Substitutions in a minibinder against a Lokiarchaeota Roadblock/LAMTOR2 protein

The target was a Roadblock/LAMTOR2 domain-containing protein from a Candidatus Lokiarchaeota archaeon.

Target sequence: MAIESNYEAILEKLIDQTKIYGASLNTTDGLPIISVFKNHKTIEDAFISALSSAMTMQSEKVISEFGCGALHNCKIQGDDGQVLLWKVGKSKILLVLAPKSISQAILHLGIKNSIRSLEKVNM

Starting binder sequence: NEELEELAKEFDENEEAFEKALDALDPFFDMLDANGLDSPEDQDEAQLELLQHIRDGGSAADFFARNQ

Predicted starting complex, target first:
Amino acid sequence: MAIESNYEAILEKLIDQTKIYGASLNTTDGLPIISVFKNHKTIEDAFISALSSAMTMQSEKVISEFGCGALHNCKIQGDDGQVLLWKVGKSKILLVLAPKSISQAILHLGIKNSIRSLEKVNM
Amino acid sequence: NEELEELAKEFDENEEAFEKALDALDPFFDMLDANGLDSPEDQDEAQLELLQHIRDGGSAADFFARNQ
């Protein structure tokens, strides 16, 4: 059984339970693991993973410089959508692409449940 | 999952309850793992009960004490 098919099912459930456009699981080192998008996927998986890693690293530096502890998540709000970056365990990043306006409860609850499920996928 | 969507709307209008709900999820996940509750359906039901308890003004600590 492929571990990627377990990850894929978790991301599909997240998309089905929310109104997000898609999600991508990546390593902190900038390598793609799996992506699931209903629409709005305009760049390749390798580029998504590189952006996820670079932005997470920079966000970690910023929050640390202000003495606010370790990075928990990062939200990048655009005029036509938003990108969220959430840490998954010690070595992975979940990128979520969502509409510019979305229920914060639906989004955050869905993401936290997905992260728990992703962390439980064992090798 | 219509019940979760209705709770989400209530949390969107009540930031204090929403913050409490988010803060309770990690300890809740720890409780599920410690008790070996493996059924996805049972986990989803327990989570819904927690969220309803918090929406109604209950504390996460009281919820955990009653279920242990």
């Amino acid at each position: 059984m492929a571990i990627e098919s377990n990850y894929e099912a978790i991301l599909e459930k997240l998309i089905d339970q929310t109104k997000i456009y898609g999600a991508s699981l990546n390593t902190t080192d900038g390598l793609p693991i799996i992506s699931v998008f209903k629409n709005h996927k305009t760049i390749e998986d390798a580029f998504i993973s590189a952006l996820s890693s670079a932005m997470t690293m920079q966000s970690e530096k910023v929050i640390s410089e202000f003495g606010c502890g370790a990075l928990h998540n990062c939200k990048i709000q655009g005029d036509d959508g938003q990108v969220l970056l959430w840490k998954v365990g010690k070595s992975k990043i979940l990128l979520v692409l969502a509409p510019k306006s979305i229920s914060q409860a639906i989004l955050h609850l869905g993401i936290k449940n997905s992260i728990r499920s992703l962390e439980k996928v064992n090798m | 999952n219509e019940e979760l969507e209705e709770l989400a709307k209530e949390f969107d209008e009540n930031e204090e309850a929403f913050e409490k709900a988010l803060d309770a999820l990690d300890p809740f996940f720890d409780m599920l793992d410690a008790n070996g509750l493996d059924s996805p359906e049972d986990q989803d039901e327990a989570q819904l009960e927690l969220l309803q308890h918090i929406r109604d003004g209950g504390s996460a600590a009281d919820f955990f004490a009653r279920n242990q």

All structures and binding effects here were computed rather than measured, and may be mistaken.

The first design carried E5→D, A8→G, L22→A and L32→Y, and its predicted interaction with the target suffered greatly. In the starting binder, A8 of helix 1 had rested on target I106, while in helix 2, L32 had lain against target R116 and L22 had grazed H108, L109 and K112. The variant could not be placed reliably on the target. Glycine and alanine may have left too little nonpolar surface. The starting binder remained the template, the best design so far and the basis for the next.

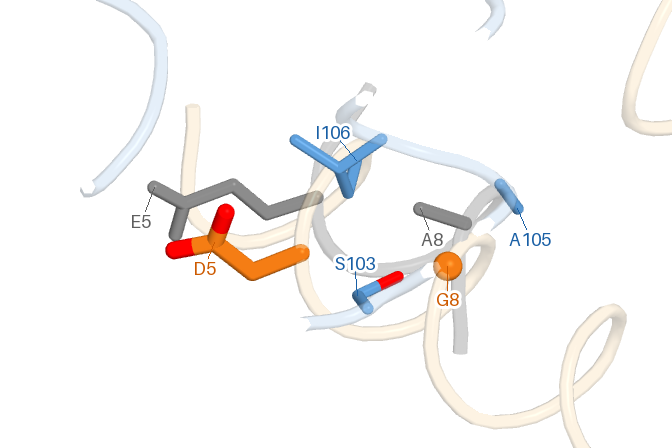
A8→G and E5→D near target S103, A105 and I106, with old side chains gray, new ones orange and target residues blue. In every panel, a dashed line is a polar contact in that particular model; only those that persist from model to model count as bonds in the text.

The predicted outcome of F18→Y, F29→Y, L32→D and Q43→F was a large loss of binding. In helix 2, F18 had covered target Q104, A105 and H108, and F29 had lain across K112, N113 and R116. Q43 of helix 3 had hydrogen-bonded to target R116. No dependable complex emerged. Phenylalanine cannot form that bond, and the new hydroxyls may have lacked partners.

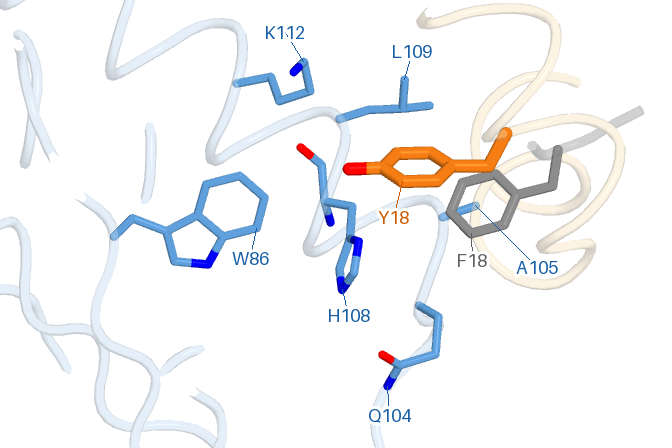
F18→Y, overlaid on the template's pose, near target Q104, A105 and H108.

With E5→K, F18→L, F29→I and L51→V, the binder was expected to bind much less strongly, and its position became uncertain. Both phenylalanines had touched the target, and L51 of helix 3 had met target L109. Isoleucine and valine are shorter, β-branched and less suited to helices, a possible cost at positions 29 and 51, although no substitution could be judged alone.

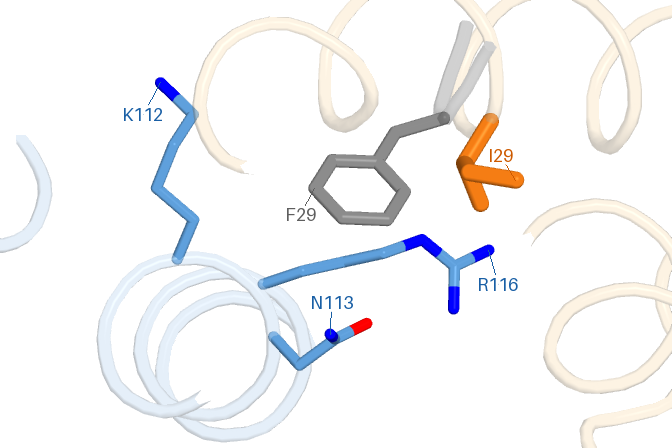
F29→I, overlaid on the template's pose, near target K112, N113 and R116.

The interface formed with F18→V and F29→Y was likely far worse than the template's, and no binding mode was well defined. Valine may have been too short to reach target Q104 and A105, or tyrosine too polar to lie on the hydrocarbon stems of K112 and R116.

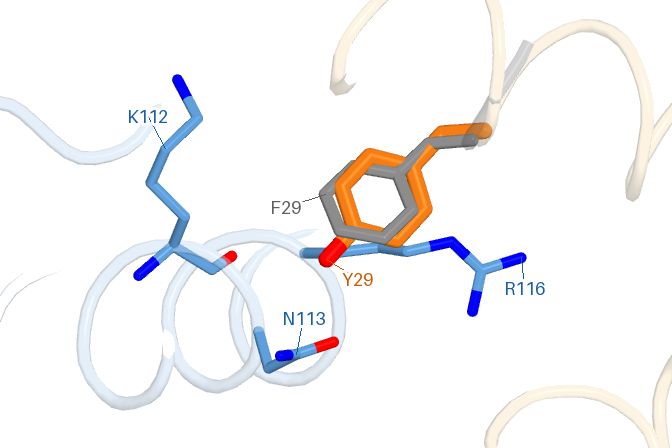
F29→Y, overlaid on the template's pose, near target K112, N113 and R116.

By the model's reckoning, the D26→P, Q68→N variant was a weaker binder than the template. D26 had formed a salt bridge with target K112. The binder now sat differently, with P26 only brushing target D16 and Q17, while position 68 made no lasting contact in either design. Proline removes the charge and interrupts helical hydrogen bonding, making it the likelier cause.

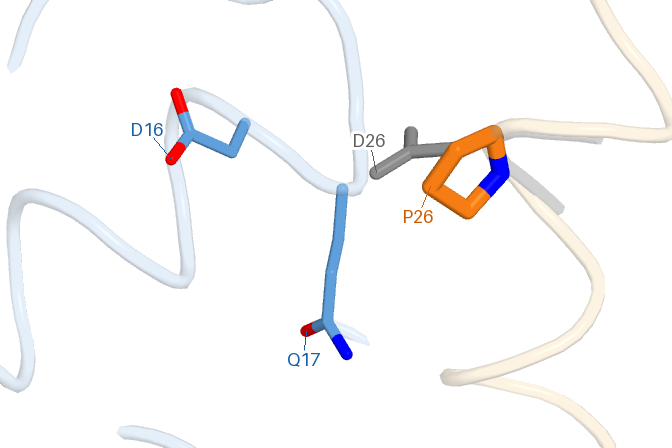
D26→P near target D16 and Q17, with the old binder overlaid on the new pose.

With E5→K, A8→F, F29→Y and Q43→L, the modelled interaction suffered severely, leaving no trustworthy pose. Phenylalanine may have crowded target I106 where the small A8 had fitted, and leucine could not replace the hydrogen bond from Q43 to target R116. F29→Y had again appeared in a losing design, though never alone.

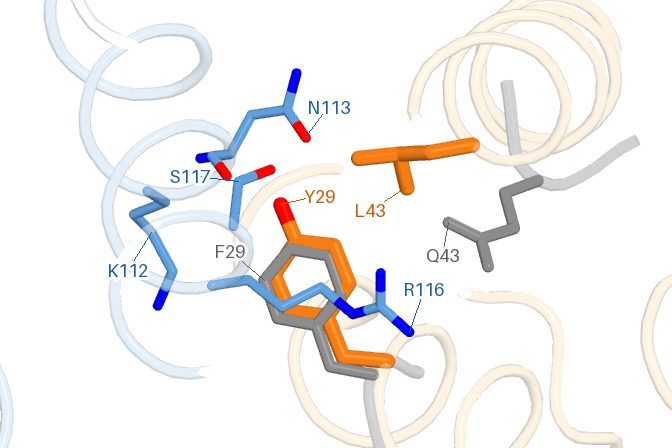
F29→Y and Q43→L near target K112, N113, R116 and S117.

The computed outcome of E5→L, D12→H, F18→Y and D44→Q was a steep loss of binding, with the complex left unresolved. D12 of helix 1 had hydrogen-bonded to target S103 and to the backbone of Q104 and A105. A carboxylate suits the exposed backbone amides at the start of a helix, and histidine probably capped this target helix poorly. E5 and D44 had had little or no target contact to lose.

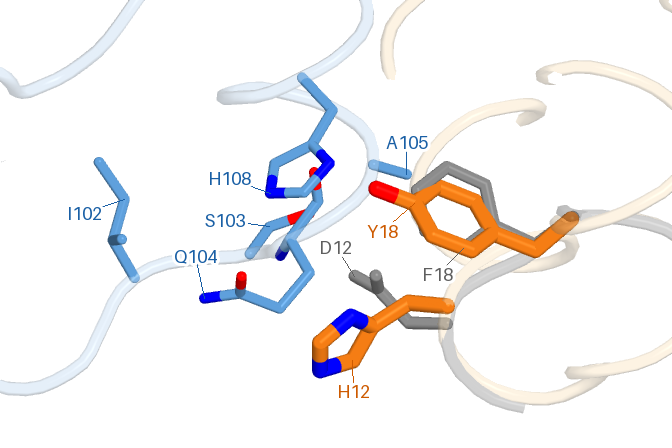
F18→Y and D12→H, overlaid on the template's pose, near target S103, Q104, A105 and H108.

Given F29→M and Q47→V, the binder was predicted to bind less strongly, and it found no settled position. Q47 of helix 3 had hydrogen-bonded to target N113, which valine's side chain cannot do. Methionine kept position 29 nonpolar but lacked the flat face that F29 had offered to target K112, N113 and R116. Either could have mattered.

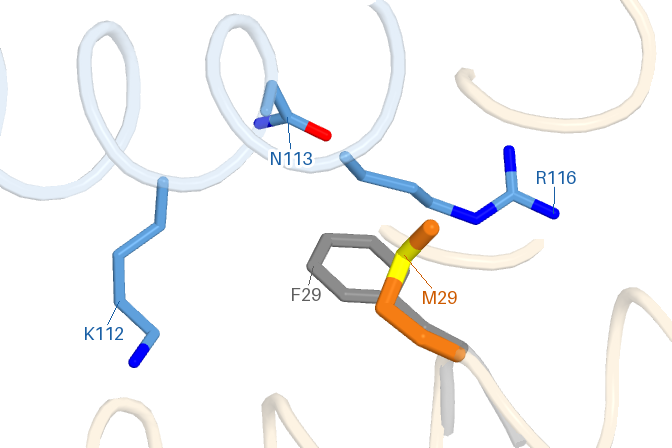
F29→M, overlaid on the template's pose, near target K112, N113 and R116.

The interface formed with N1→S, L37→I, A46→L and L48→F was likely better than the template's. None of these positions held a persistent target contact before or after, so contacts did not explain the gain. Positions 1 and 37 lay in loops, while the larger nonpolar residues at 46 and 48 might have steadied helix 3. This design became the template, carrying all four substitutions forward.

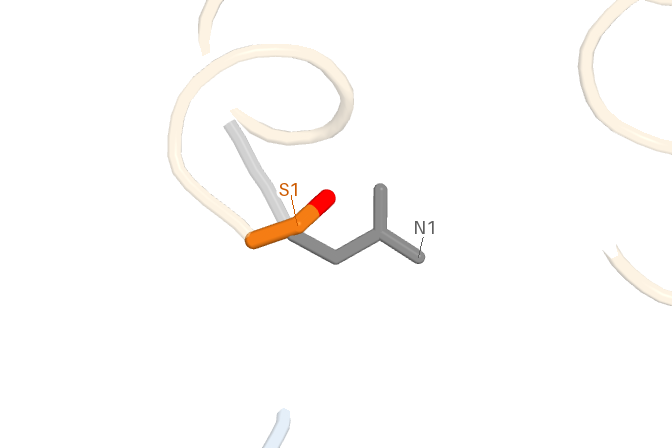
N1→S, with no target residue close enough to be drawn.

The model rated the L25→F, S59→D variant a far weaker binder than the new template. F25 in helix 2 touched target L109 and K112 just as L25 had, and loop position 59 stayed out of steady contact. The contacts thus gave no clear explanation, although a rigid ring may have fitted this spot less well than leucine.

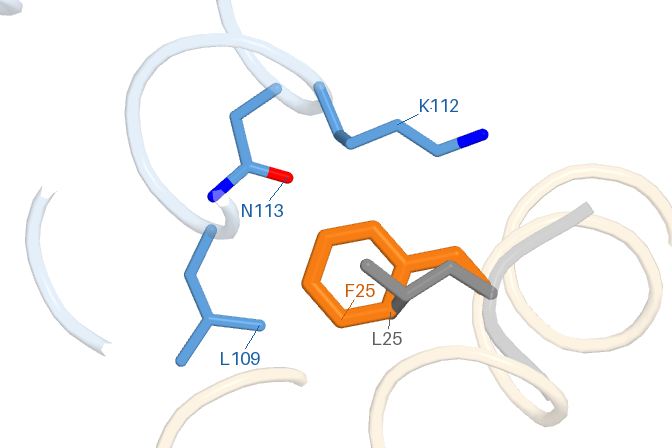
L25→F near target L109, K112 and N113.

With E5→Q, L22→Y, D33→P and L51→V, the predicted interaction deteriorated sharply, and no convincing complex formed. D33 of helix 2 had made salt bridges with target R116 and K120, which proline could not keep. In this template L22 had leaned on target H108 and L51 on L109, so a bulkier tyrosine and a shorter valine may also have spoiled the fit.

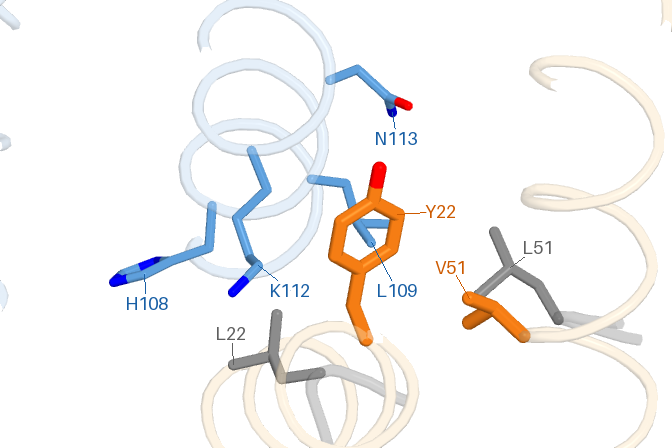
L22→Y and L51→V, overlaid on the template's pose, near target H108, L109, K112 and N113.

The expected outcome of F18→K, D26→W, F29→Q and L32→Q was a major loss of binding, with no reliable placement. Three nonpolar residues of helix 2 became polar, including those facing target A105 and R116, and tryptophan removed the acidic partner of target K112. Lysine may also have been unwelcome beside this positively charged target helix.

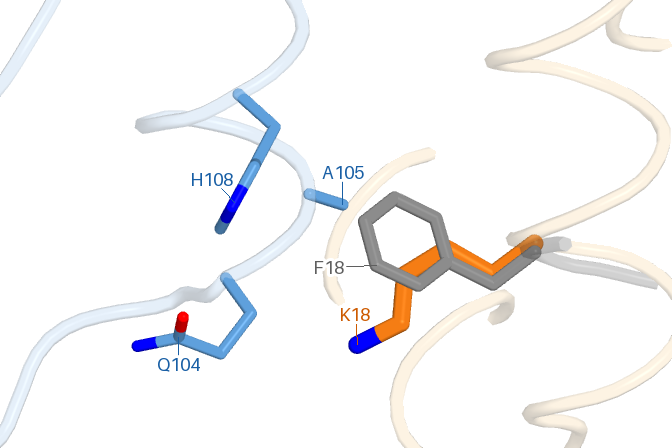
F18→K, overlaid on the template's pose, near target Q104, A105 and H108.

Altered by D12→L and L25→D, the binder was predicted to bind far less strongly, and its pose was indeterminate. Leucine could not accept the hydrogen bonds that D12 had received from target S103, Q104 and A105, while aspartate put a charge where L25 had met target L109. Both sites had plausibly received the opposite of the chemistry they needed.

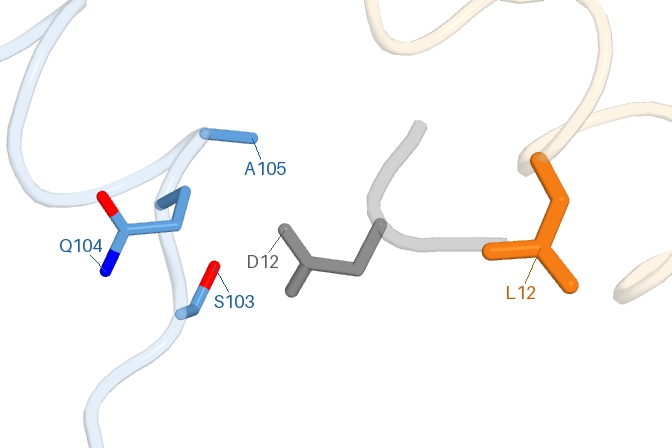
D12→L, overlaid on the template's pose, near target S103, Q104 and A105.

The interface formed with E5→T and L25→R was likely much worse than the template's, and the binder had no clear resting place. E5 had only skimmed target I106, making position 25 the stronger suspect. Arginine there would have brought a long, positive side chain against target L109 and the like-charged K112.

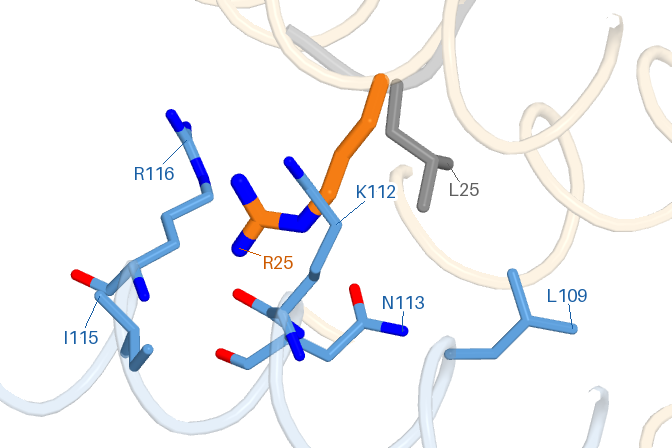
L25→R, overlaid on the template's pose, near target L109, K112 and R116.

In the calculations, the L32→F, L51→Y variant was a far weaker binder than the template and gave no credible pose. L32 had made only marginal contact with target R116, whereas L51 had sat against L109. The aromatic rings may have been too bulky, at the interface or within the binder.

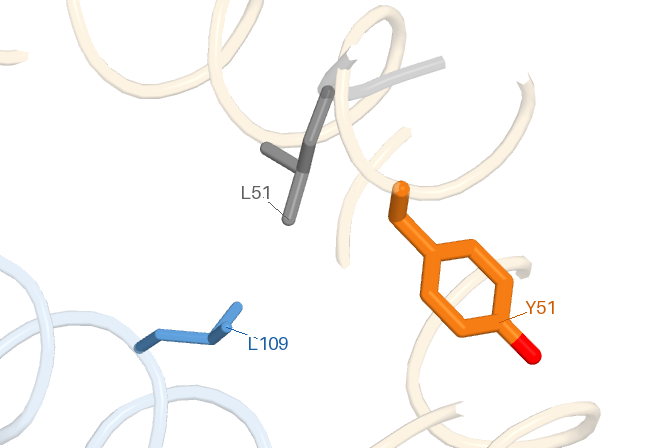
L51→Y near target L109.

With F18→L and S59→E, the predicted interaction benefited greatly. L18 kept the contacts with target Q104 and A105 but gave up H108, and position 59 still had no regular target partner. Leucine may have let helix 2 seat more comfortably, but the contacts did not settle this, and the two substitutions were not separated. F18→L had also appeared in the third design, whose other changes may have masked any benefit. Both substitutions passed into the new template.

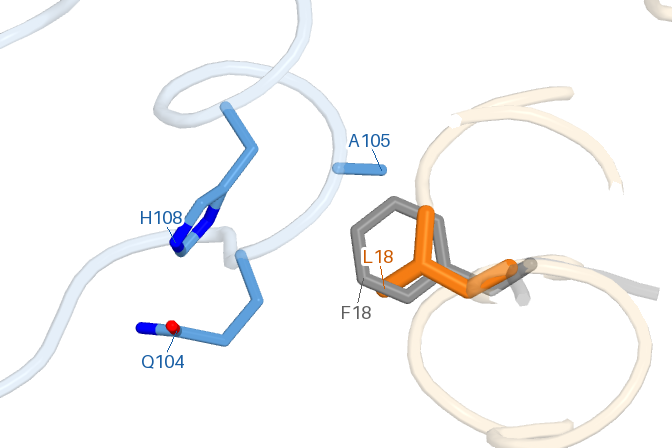
F18→L near target Q104, A105 and H108.

The modelled outcome of L25→D and L51→W was a large loss of binding. D25 still touched target K112 but no longer L109, which W51 continued to meet. New salt bridges joined binder D26 to target R116 and binder D44 to target K13. However, F29 lost target K112 and N113, and D33 lost its bridge to R116. The new charge pairs apparently could not repay the disturbed packing, and the template was kept.

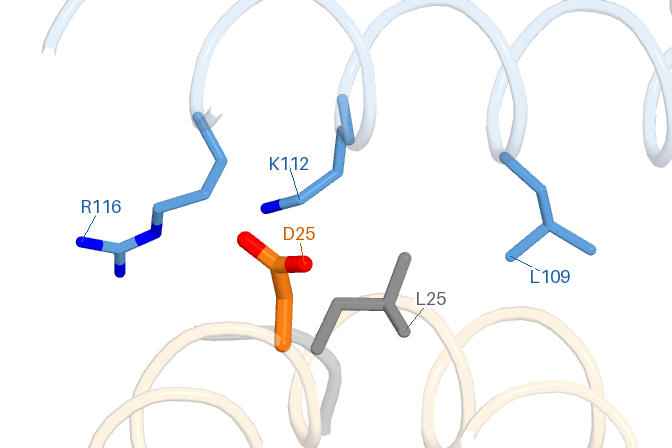
L25→D near target L109, K112 and R116.

The best design overall therefore carried N1→S, F18→L, L37→I, A46→L, L48→F and S59→E. It was predicted to bind far better than the starting binder, through a confidently modelled interface.

Best binder sequence: SEELEELAKEFDENEEALEKALDALDPFFDMLDANGIDSPEDQDELQFELLQHIRDGGEAADFFARNQ

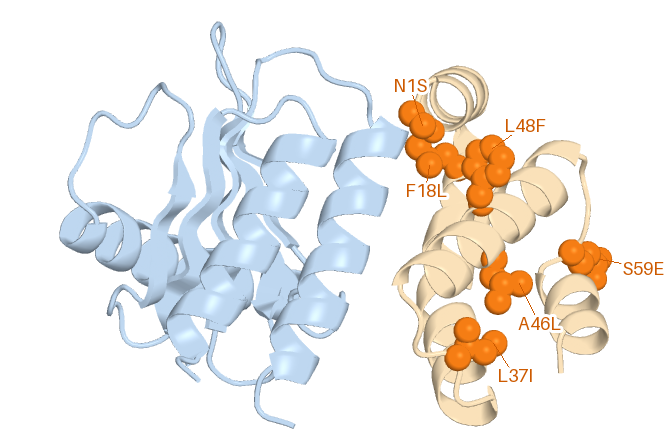
The final complex, with the target pale blue, the binder pale orange and side chains that differ from the start as orange spheres.

The predictions favored a binder that covered the target helix from Q104 to K120 with nonpolar side chains of moderate size. Binder L4 and a small A8 met target I106, L18 met Q104 and A105, L22 met H108 and L109, and L25 and L51 also gathered on L109. F29 supplied a flat ring across target K112, N113 and R116. Among the polar positions, D12 capped the target helix beside S103, D26 paired with K112, D33 paired with R116 and K120, and Q47 hydrogen-bonded to N113.

Designs fared worse in the predictions when they removed these acids, put proline in helix 2, placed a charge or a ring at 25, or replaced F29 or L51. Because substitutions always came in groups, these preferences were inferences. Both predicted gains included changes away from the interface, and the only contact substitution retained was the conservative F18→L.